An aspartate on one helix of the target, a SiaC family regulatory phosphoprotein domain-containing protein from the Bacteroidota/Chlorobiota group, is the landmark of this site: the starting nanobody surrounds it with hydrogen bonds from CDR2. All structures and binding effects described here are predicted by computation, and none has been measured.

Target sequence: MESLKIEKTLNTPFVHLDPDTGKLEIKGRSVPENPLEFYTPINDWLERFKAQAAERVLSLDVELEYFNTSSSKCLLDVFKKIAQLKASGAAVEINWWCEEFDDDMIEAGKDYQDLLENITFNIRIIAEQ

Starting nanobody: QVQLQESGGGLVQAGGSLRLSCAASGRTSSIKAMGWFRQAPGKEREFVATVSWGGTIMVYADFVKGRFTLSRDNAKNMVYLQMNSLKPEDTAVYYCGAFKSFSGLDTVEGAAYWGQGTQVTVSS

Structure prediction before any mutation:
């Protein structure tokens, strides 16, 4: 299957889903005008990846400087798809990258981590120099 | 082992507002999310809104259309539903539900615990 790559905009994050390496990335800001339209291709890609998920290693890196309420549900749906890949035989992890003093983003990561207790969900701190 | 108690229901005219409250007590450490459902006479219980325990994730039913707002008071184990611009079709018993997992946060089947319900009646 082909990779999925979505270029960053002011209101939507960069997305790169690489089926060959298993490296998955979402980075930027998530305030789309139509959140379902933006996130549907990502979830569709993950659903198709199930056919080759057995014994694969996947790492999702999420680095968001901001996301709105409607994106919070869409992100949960993405993480549920990652969980389904684990049920299909993949080794999965999610890395939630936060700036050191971004307490809101750190607490958001903890909320997802607590909710998704059967997935390796790491809170990663980007230290200031 | 979790008990949920709703309050704040009542009679209100169309266009009016009500604020529902749900208090969780007991072994609340197992709760991952709390939400609101409603059941009108002769209808099945339907999803209204759910918020994650940490408050980051909020899911609303399409019919809400911004009229209802969730909030949470972590210190009091409380979840609130602010209902504005009420319509007669919002008349129902409103139930608080609590969830132990991330599956089915917008479904009746996903909730592990239920309150007794509070009646909301919207007159024209």
């Amino acid at each position: 299957m082909e990779s999925l790559k979505i270029e960053k905009t002011l209101n939507t994050p960069f997305v790169h889903l690489d089926p060959d390496t298993g490296k998955l990335e979402i980075k930027g800001r998530s305030v789309p005008e139509n959140p379902l339209e933006f996130y549907t291709p990502i979830n569709d890609w993950l659903e198709r990846f199930k056919a080759q998920a057995a014994e694969r290693v996947l790492s999702l890196d999420v680095e968001l400087e901001y996301f709105n309420t409607s994106s919070s549900k869409c992100l949960l749906d993405v993480f549920k798809k990652i969980a389904q890949l684990k049920a299909s035989g993949a080794a999965v992890e999610i890395n939630w990258w936060c700036e050191e003093f971004d307490d809101d983003m750190i607490e958001a990561g903890k909320d997802y981590q607590d909710l998704l207790e059967n997935i390796t969900f790491n809170i990663r701190i980007i230290a200031e120099q | 082992q979790v008990q949920l108690q709703e309050s704040g229901g009542g009679l209100v005219q169309a266009g009016g507002s009500l604020r529902l409250s749900c208090a969780a007590s007991g072994r609340t450490s197992s709760i991952k999310a709390m939400g609101w459902f409603r059941q009108a006479p002769g209808k099945e219980r339907e999803f209204v809104a759910t918020v994650s325990w940490g408050g980051t994730i909020m899911v609303y039913a399409d019919f809400v259309k911004g009229r209802f707002t969730l909030s949470r008071d972590n210190a009091k184990n409380m979840v609130y539903l602010q209902m504005n611009s009420l319509k007669p079709e919002d008349t129902a018993v409103y139930y608080c539900g609590a969830f132990k997992s991330f599956s089915g946060l917008d479904t009746v089947e996903g909730a592990a615990y239920w309150g007794q319900g509070t009646q909301v009646t919207v007159s024209s």

Numbering runs sequentially along each chain and follows no antibody scheme. The aspartate is target Asp111, and it hydrogen bonds with the side chains of binder Ser52 and Thr56 and the backbone of Gly54, Gly55 and Thr56. Binder Thr56 also lies against target Phe67 and Ala108. Further along CDR2, Ile57 meets target Tyr112 and Leu115, Met58 meets target Thr69, and Val59 meets target Lys73. In CDR3, Phe102 rests on target Lys80, Leu115 and Leu116, and its backbone hydrogen bonds to Lys80.

The first design mutates binder serine 52 to asparagine and ranks worse than the start, which remains the current lead. Ser52 hydrogen bonds to target Asp111, whereas the mutant cannot be placed reliably on the target. The longer amide may not fit where the small hydroxyl sits.

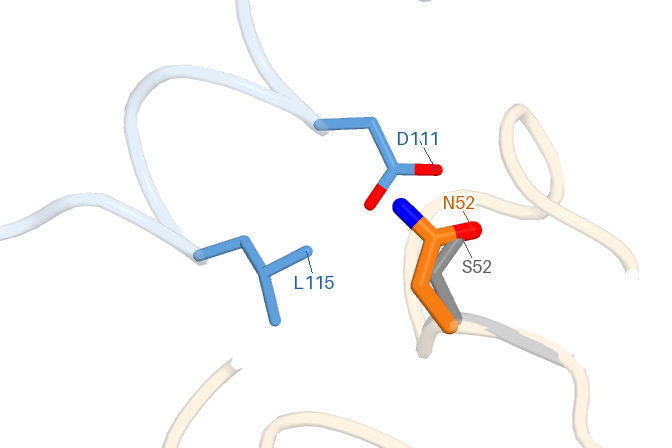
Serine 52 to asparagine, laid onto the earlier pose, with the old side chain in gray, the new one in orange, and target Asp111 and Leu115 in blue. Dashes in these pictures mark polar contacts in a single prediction; the text counts only contacts that most of the models share.

With methionine 58 to phenylalanine in CDR2, the modelled interface improves, and this design becomes the current lead. Phe58 keeps the contact with target Thr69 and adds a backbone hydrogen bond to target Ser72. Binder Ile57 gains contact with target Asp111, while binder Thr56 loses target Phe67. Since the new bond comes from the main chain, the stiffer ring probably helps by seating this stretch of the binder differently.

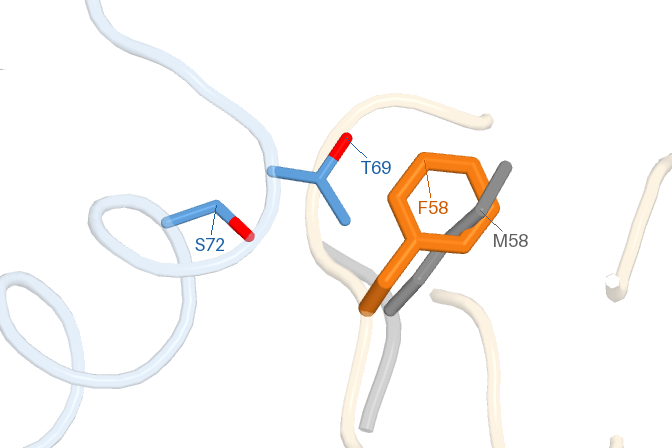
Methionine 58 to phenylalanine, beside target Thr69 and Ser72.

Mutating the new phenylalanine 58 to isoleucine gives a design that scores below the current lead. No dependable pose emerges to compare with the phenylalanine's contacts at target Thr69 and Ser72. A side chain that branches next to the backbone may suit this spot less well than a flat ring.

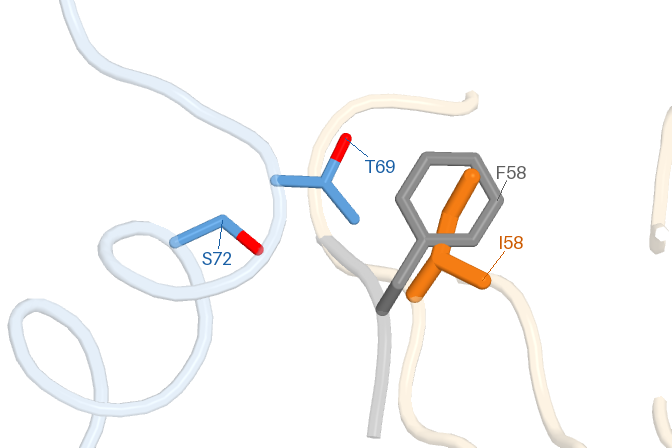
Phenylalanine 58 to isoleucine, with target Thr69 and Ser72.

In CDR3, the design carrying phenylalanine 102 to asparagine is predicted to bind far better and takes over as the current lead, with Phe58 retained. Asn102 keeps the backbone hydrogen bond to target Lys80 and the packing against Lys80 and Leu115. It gives up target Leu116 but hydrogen bonds to the backbone of Leu115, and binder Lys32 in CDR1 gains contact with target Glu117. Leu115 lies at the end of a helix, where backbone carbonyls often lack partners, so a short amide plausibly offers something a hydrophobic ring cannot.

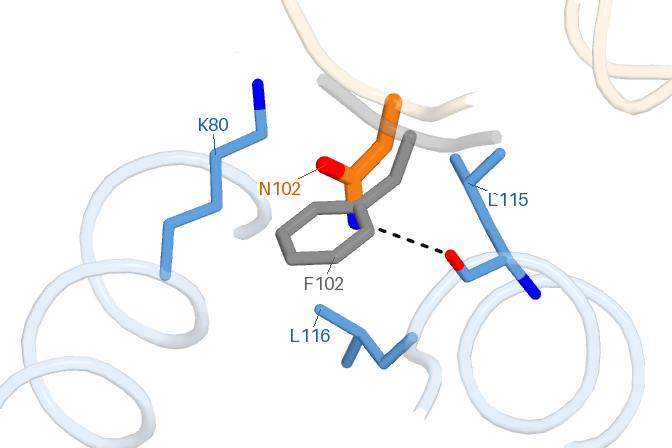
Phenylalanine 102 to asparagine, among target Lys80, Leu115 and Leu116.

Lengthening binder asparagine 102 to glutamine is predicted to be damaging. Gln102 retains the backbone bond to target Lys80 and still touches Lys80 and Leu115, but the hydrogen bond to the Leu115 backbone is gone. Binder Ile57 also loses a contact with target Ser72. The extra methylene seems to carry the same amide out of position.

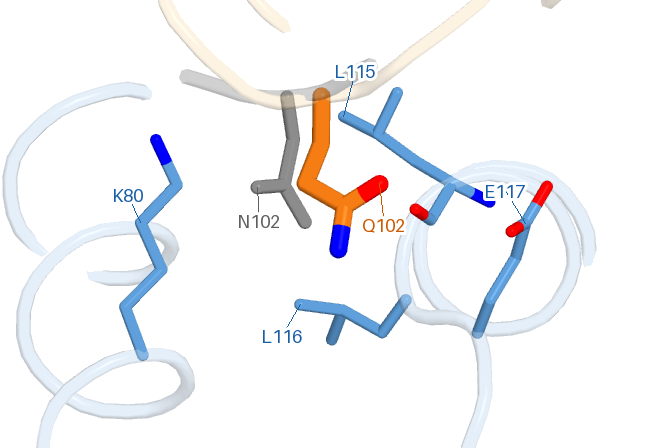
Asparagine 102 to glutamine, near target Lys80, Leu115, Leu116 and Glu117.

When isoleucine 57 is mutated to leucine in CDR2, the modelled interface deteriorates sharply. In the current lead, Ile57 spans target Ser72 and Leu76 on one helix and Asp111 and Tyr112 on another. Leu57 reaches only the first, at Ser72, Lys73 and Leu76. Binder Ser52 gains target Leu115 and binder Thr56 gains target Phe67 and Tyr112, but binder Asn102 stops packing against Leu115. Branching at the beta carbon may be what lets position 57 engage both helices.

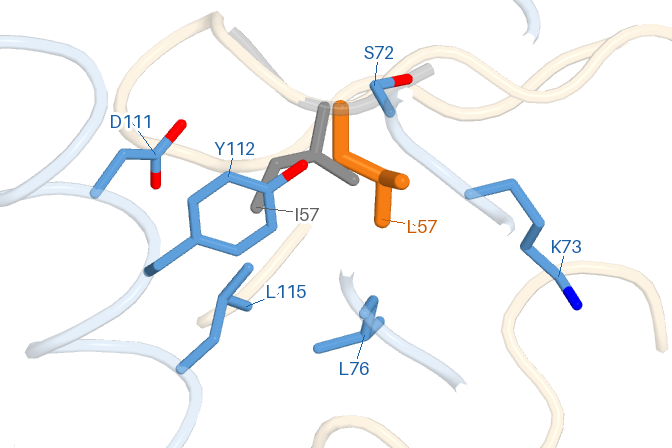
Isoleucine 57 to leucine, with target Ser72, Lys73, Leu76, Asp111, Tyr112 and Leu115.

Binder valine 59 to proline ranks far worse than the current lead. Val59 leans on target Lys73, and the mutant has no convincing docked arrangement. Proline removes a backbone NH and restricts the main chain, which could distort the end of CDR2.

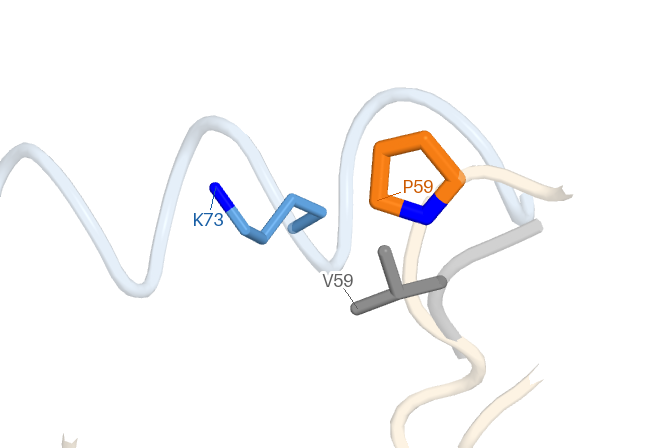
Valine 59 to proline, overlaid on the earlier pose beside target Lys73.

A design with glycine 55 to aspartate is predicted to bind much worse. The backbone of binder Gly55 hydrogen bonds to target Asp111, and after the mutation the binder's position is uncertain. A side chain here likely crowds or strains the turn, and a negative charge so near Asp111 may add repulsion.

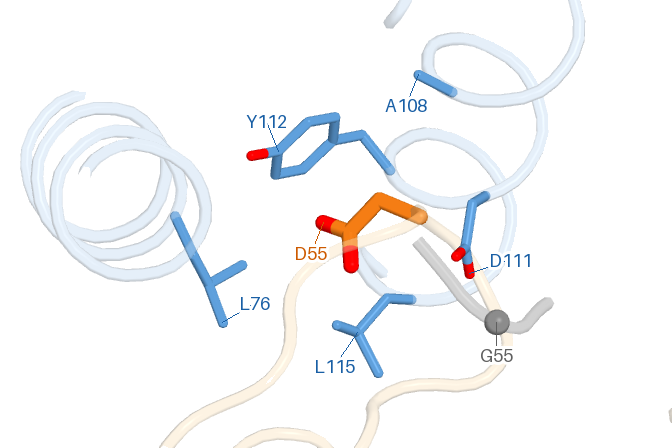
Glycine 55 to aspartate, laid onto the earlier pose with target Leu76, Ala108, Asp111, Tyr112 and Leu115.

Back in CDR3, asparagine 102 to leucine scores far below the current lead. Leu102 touches target Lys80, Leu115 and Leu116, as the original phenylalanine does, but makes neither of the asparagine's hydrogen bonds. Binder Lys32 also loses its packing against target Glu117. Leucine and asparagine are similar in size, which suggests that polarity is what matters in this comparison.

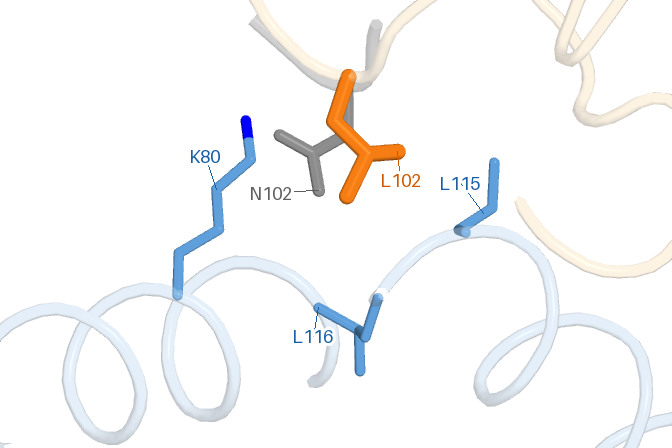
Asparagine 102 to leucine, next to target Lys80, Leu115 and Leu116.

Mutating binder serine 52 to threonine is predicted to be severely damaging. Thr52 keeps the hydrogen bond to target Asp111 and adds contact with target Leu115, while binder Lys32 no longer rests on target Glu117. These changes do not readily explain so large a drop, though the added methyl may be awkward within the loop.

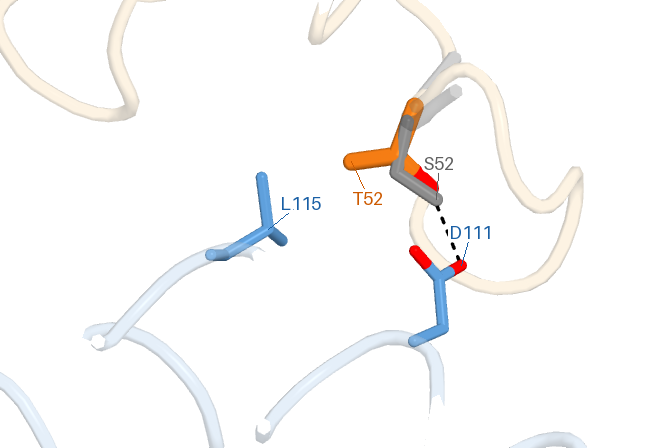
Serine 52 to threonine, beside target Asp111 and Leu115.

Shortening binder isoleucine 57 to valine is predicted to be advantageous, and Val57 joins Phe58 and Asn102 in the current lead. It trades target Ser72 and Asp111 for Lys73 and Leu115 while keeping Leu76 and Tyr112, so it still bridges both helices. Binder Ser52 gains target Leu115, and binder Thr56 gains target Phe67 and Tyr112. Those neighbouring gains also appear with Leu57, so they cannot be the whole explanation. More likely, valine keeps the beta branch and the bridge with less bulk.

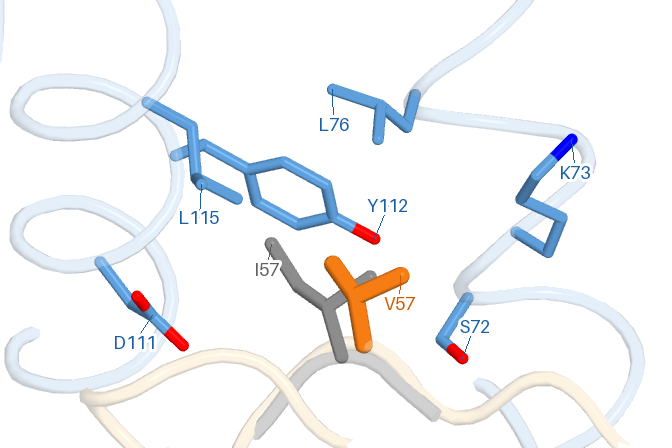
Isoleucine 57 to valine, with target Ser72, Lys73, Leu76, Asp111, Tyr112 and Leu115.

The design with binder asparagine 102 to lysine ranks far worse. Asn102 hydrogen bonds to target Lys80 and the Leu115 backbone, whereas the lysine variant yields no trustworthy complex. A long, positive side chain probably overshoots the backbone partner and may be repelled by Lys80.

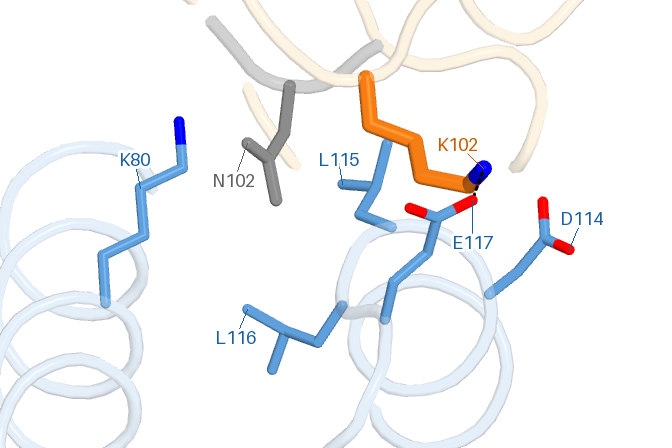
Asparagine 102 to lysine, among target Lys80, Asp114, Leu115, Leu116 and Glu117.

Further along CDR3, leucine 105 to isoleucine scores below the current lead. Either side chain only grazes target Leu76, so the contacts leave the difference unexplained.

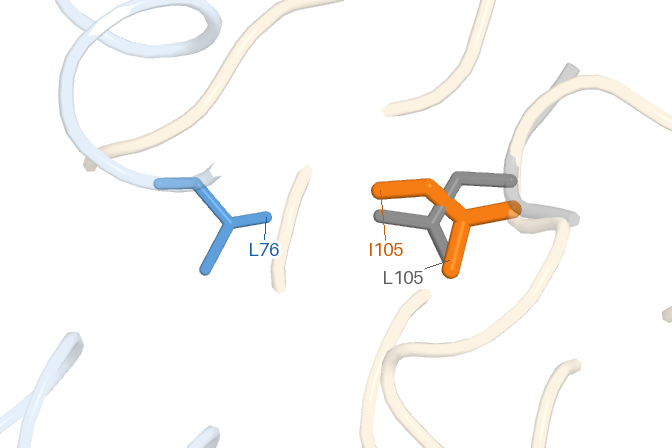
Leucine 105 to isoleucine, near target Leu76.

Binder lysine 100 to leucine is predicted to be tolerated, ranking about level with the current lead, and is not carried forward. Lys100 has no consistent partner on the target, and Leu100 merely brushes target Glu117. This CDR3 position appears to lie outside the working interface.

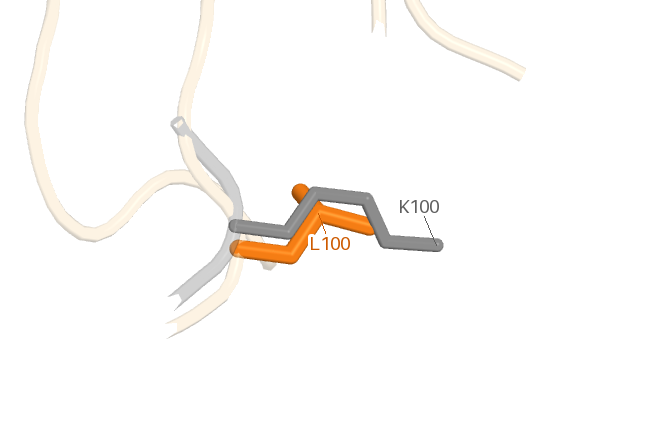
Lysine 100 to leucine, with no target residue close enough to be drawn.

With glycine 54 to serine in CDR2, the modelled interface deteriorates greatly. Ser54 still touches target Asp111, but the glycine's backbone hydrogen bond to it disappears. Glycine allows backbone angles that other residues disfavour, and the turn may need them to face the aspartate.

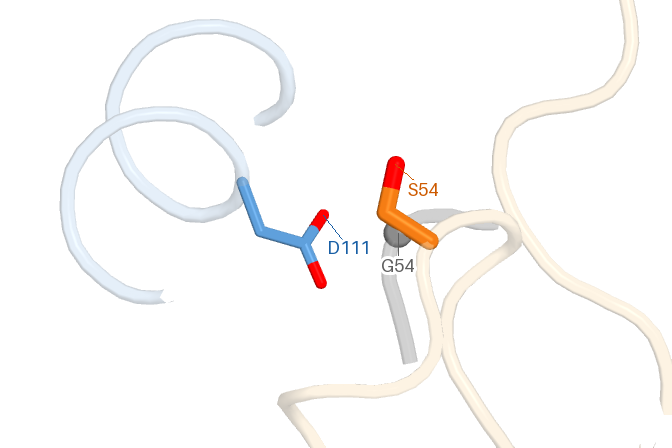
Glycine 54 to serine, beside target Asp111.

Mutating binder valine 59 to glutamine gives a design predicted to bind worse. Both residues lie against target Lys73, so the contacts offer no clear cause. One possibility is that compact valine steadies this segment better than a flexible polar chain.

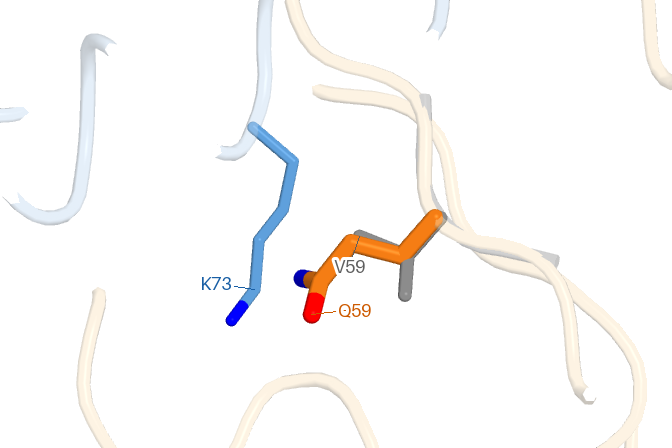
Valine 59 to glutamine, next to target Lys73.

Enlarging binder phenylalanine 58 to tryptophan puts the design far below the current lead. Phe58 covers target Thr69 and bonds through its backbone to target Ser72, while the mutant settles into no well-defined binding mode. The fused ring may be too large, and aromatic character alone seems insufficient.

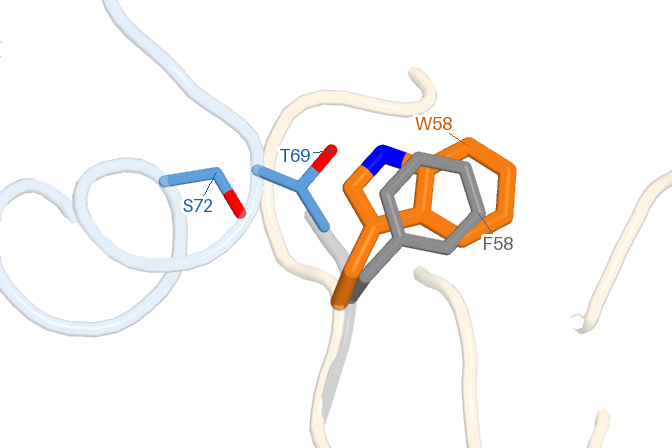
Phenylalanine 58 to tryptophan, overlaid on the earlier pose with target Thr69 and Ser72.

Binder glycine 55 to serine is predicted to be highly damaging. Where Gly55 offers a backbone hydrogen bond to target Asp111, the mutant cannot be positioned with any certainty. Since small, neutral serine fares badly as well as aspartate, the likely problem is having a side chain here at all.

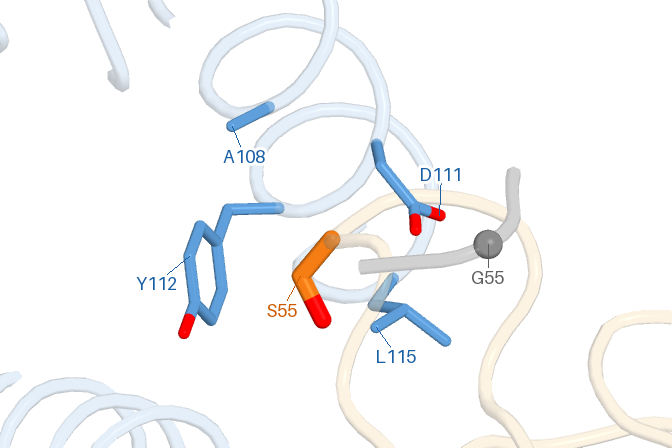
Glycine 55 to serine, laid onto the earlier pose with target Ala108, Asp111, Tyr112 and Leu115.

The best design overall combines isoleucine 57 to valine, methionine 58 to phenylalanine and phenylalanine 102 to asparagine. It ranks far better than the start, and its interface is predicted with confidence.

Final nanobody: QVQLQESGGGLVQAGGSLRLSCAASGRTSSIKAMGWFRQAPGKEREFVATVSWGGTVFVYADFVKGRFTLSRDNAKNMVYLQMNSLKPEDTAVYYCGAFKSNSGLDTVEGAAYWGQGTQVTVSS

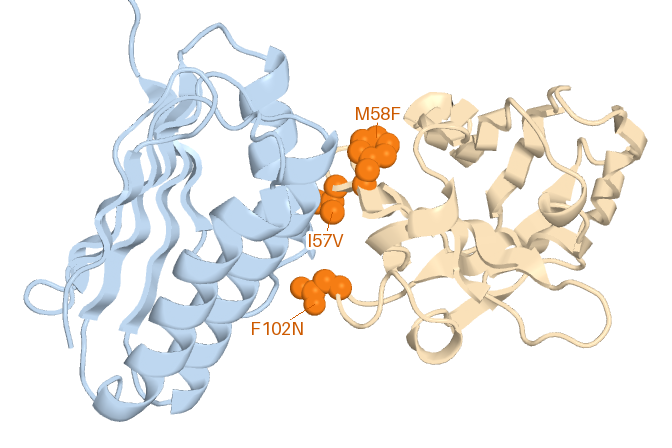
The whole final complex, with the target in pale blue, the binder in pale orange and the side chains that differ from the start as orange spheres.

Against this target, the predictions favor a compact CDR2 turn around target Asp111, with binder Ser52, Gly54, Gly55 and Thr56 supplying the hydrogen bonds, although Thr56 is untested by mutation. Next along the binder, they favor a small beta-branched hydrophobic residue at 57 to bridge the two helices, phenylalanine at 58 over target Thr69, and valine at 59 against target Lys73. In CDR3, they favor asparagine at 102, whose short amide reaches the backbone of target Leu115. Binder Lys32, also never mutated, completes the final model with salt bridges to target Asp114 and Glu117.

The binder changes that the predictions disfavor are side chains at 54 or 55, residues larger than serine at 52, leucine at 57, isoleucine or tryptophan at 58, proline or glutamine at 59, and isoleucine at 105. At 102, they rank hydrophobic and longer polar side chains below asparagine: despite the target leucines nearby, that part of the site appears to prefer a well-placed hydrogen bond to more hydrophobic packing.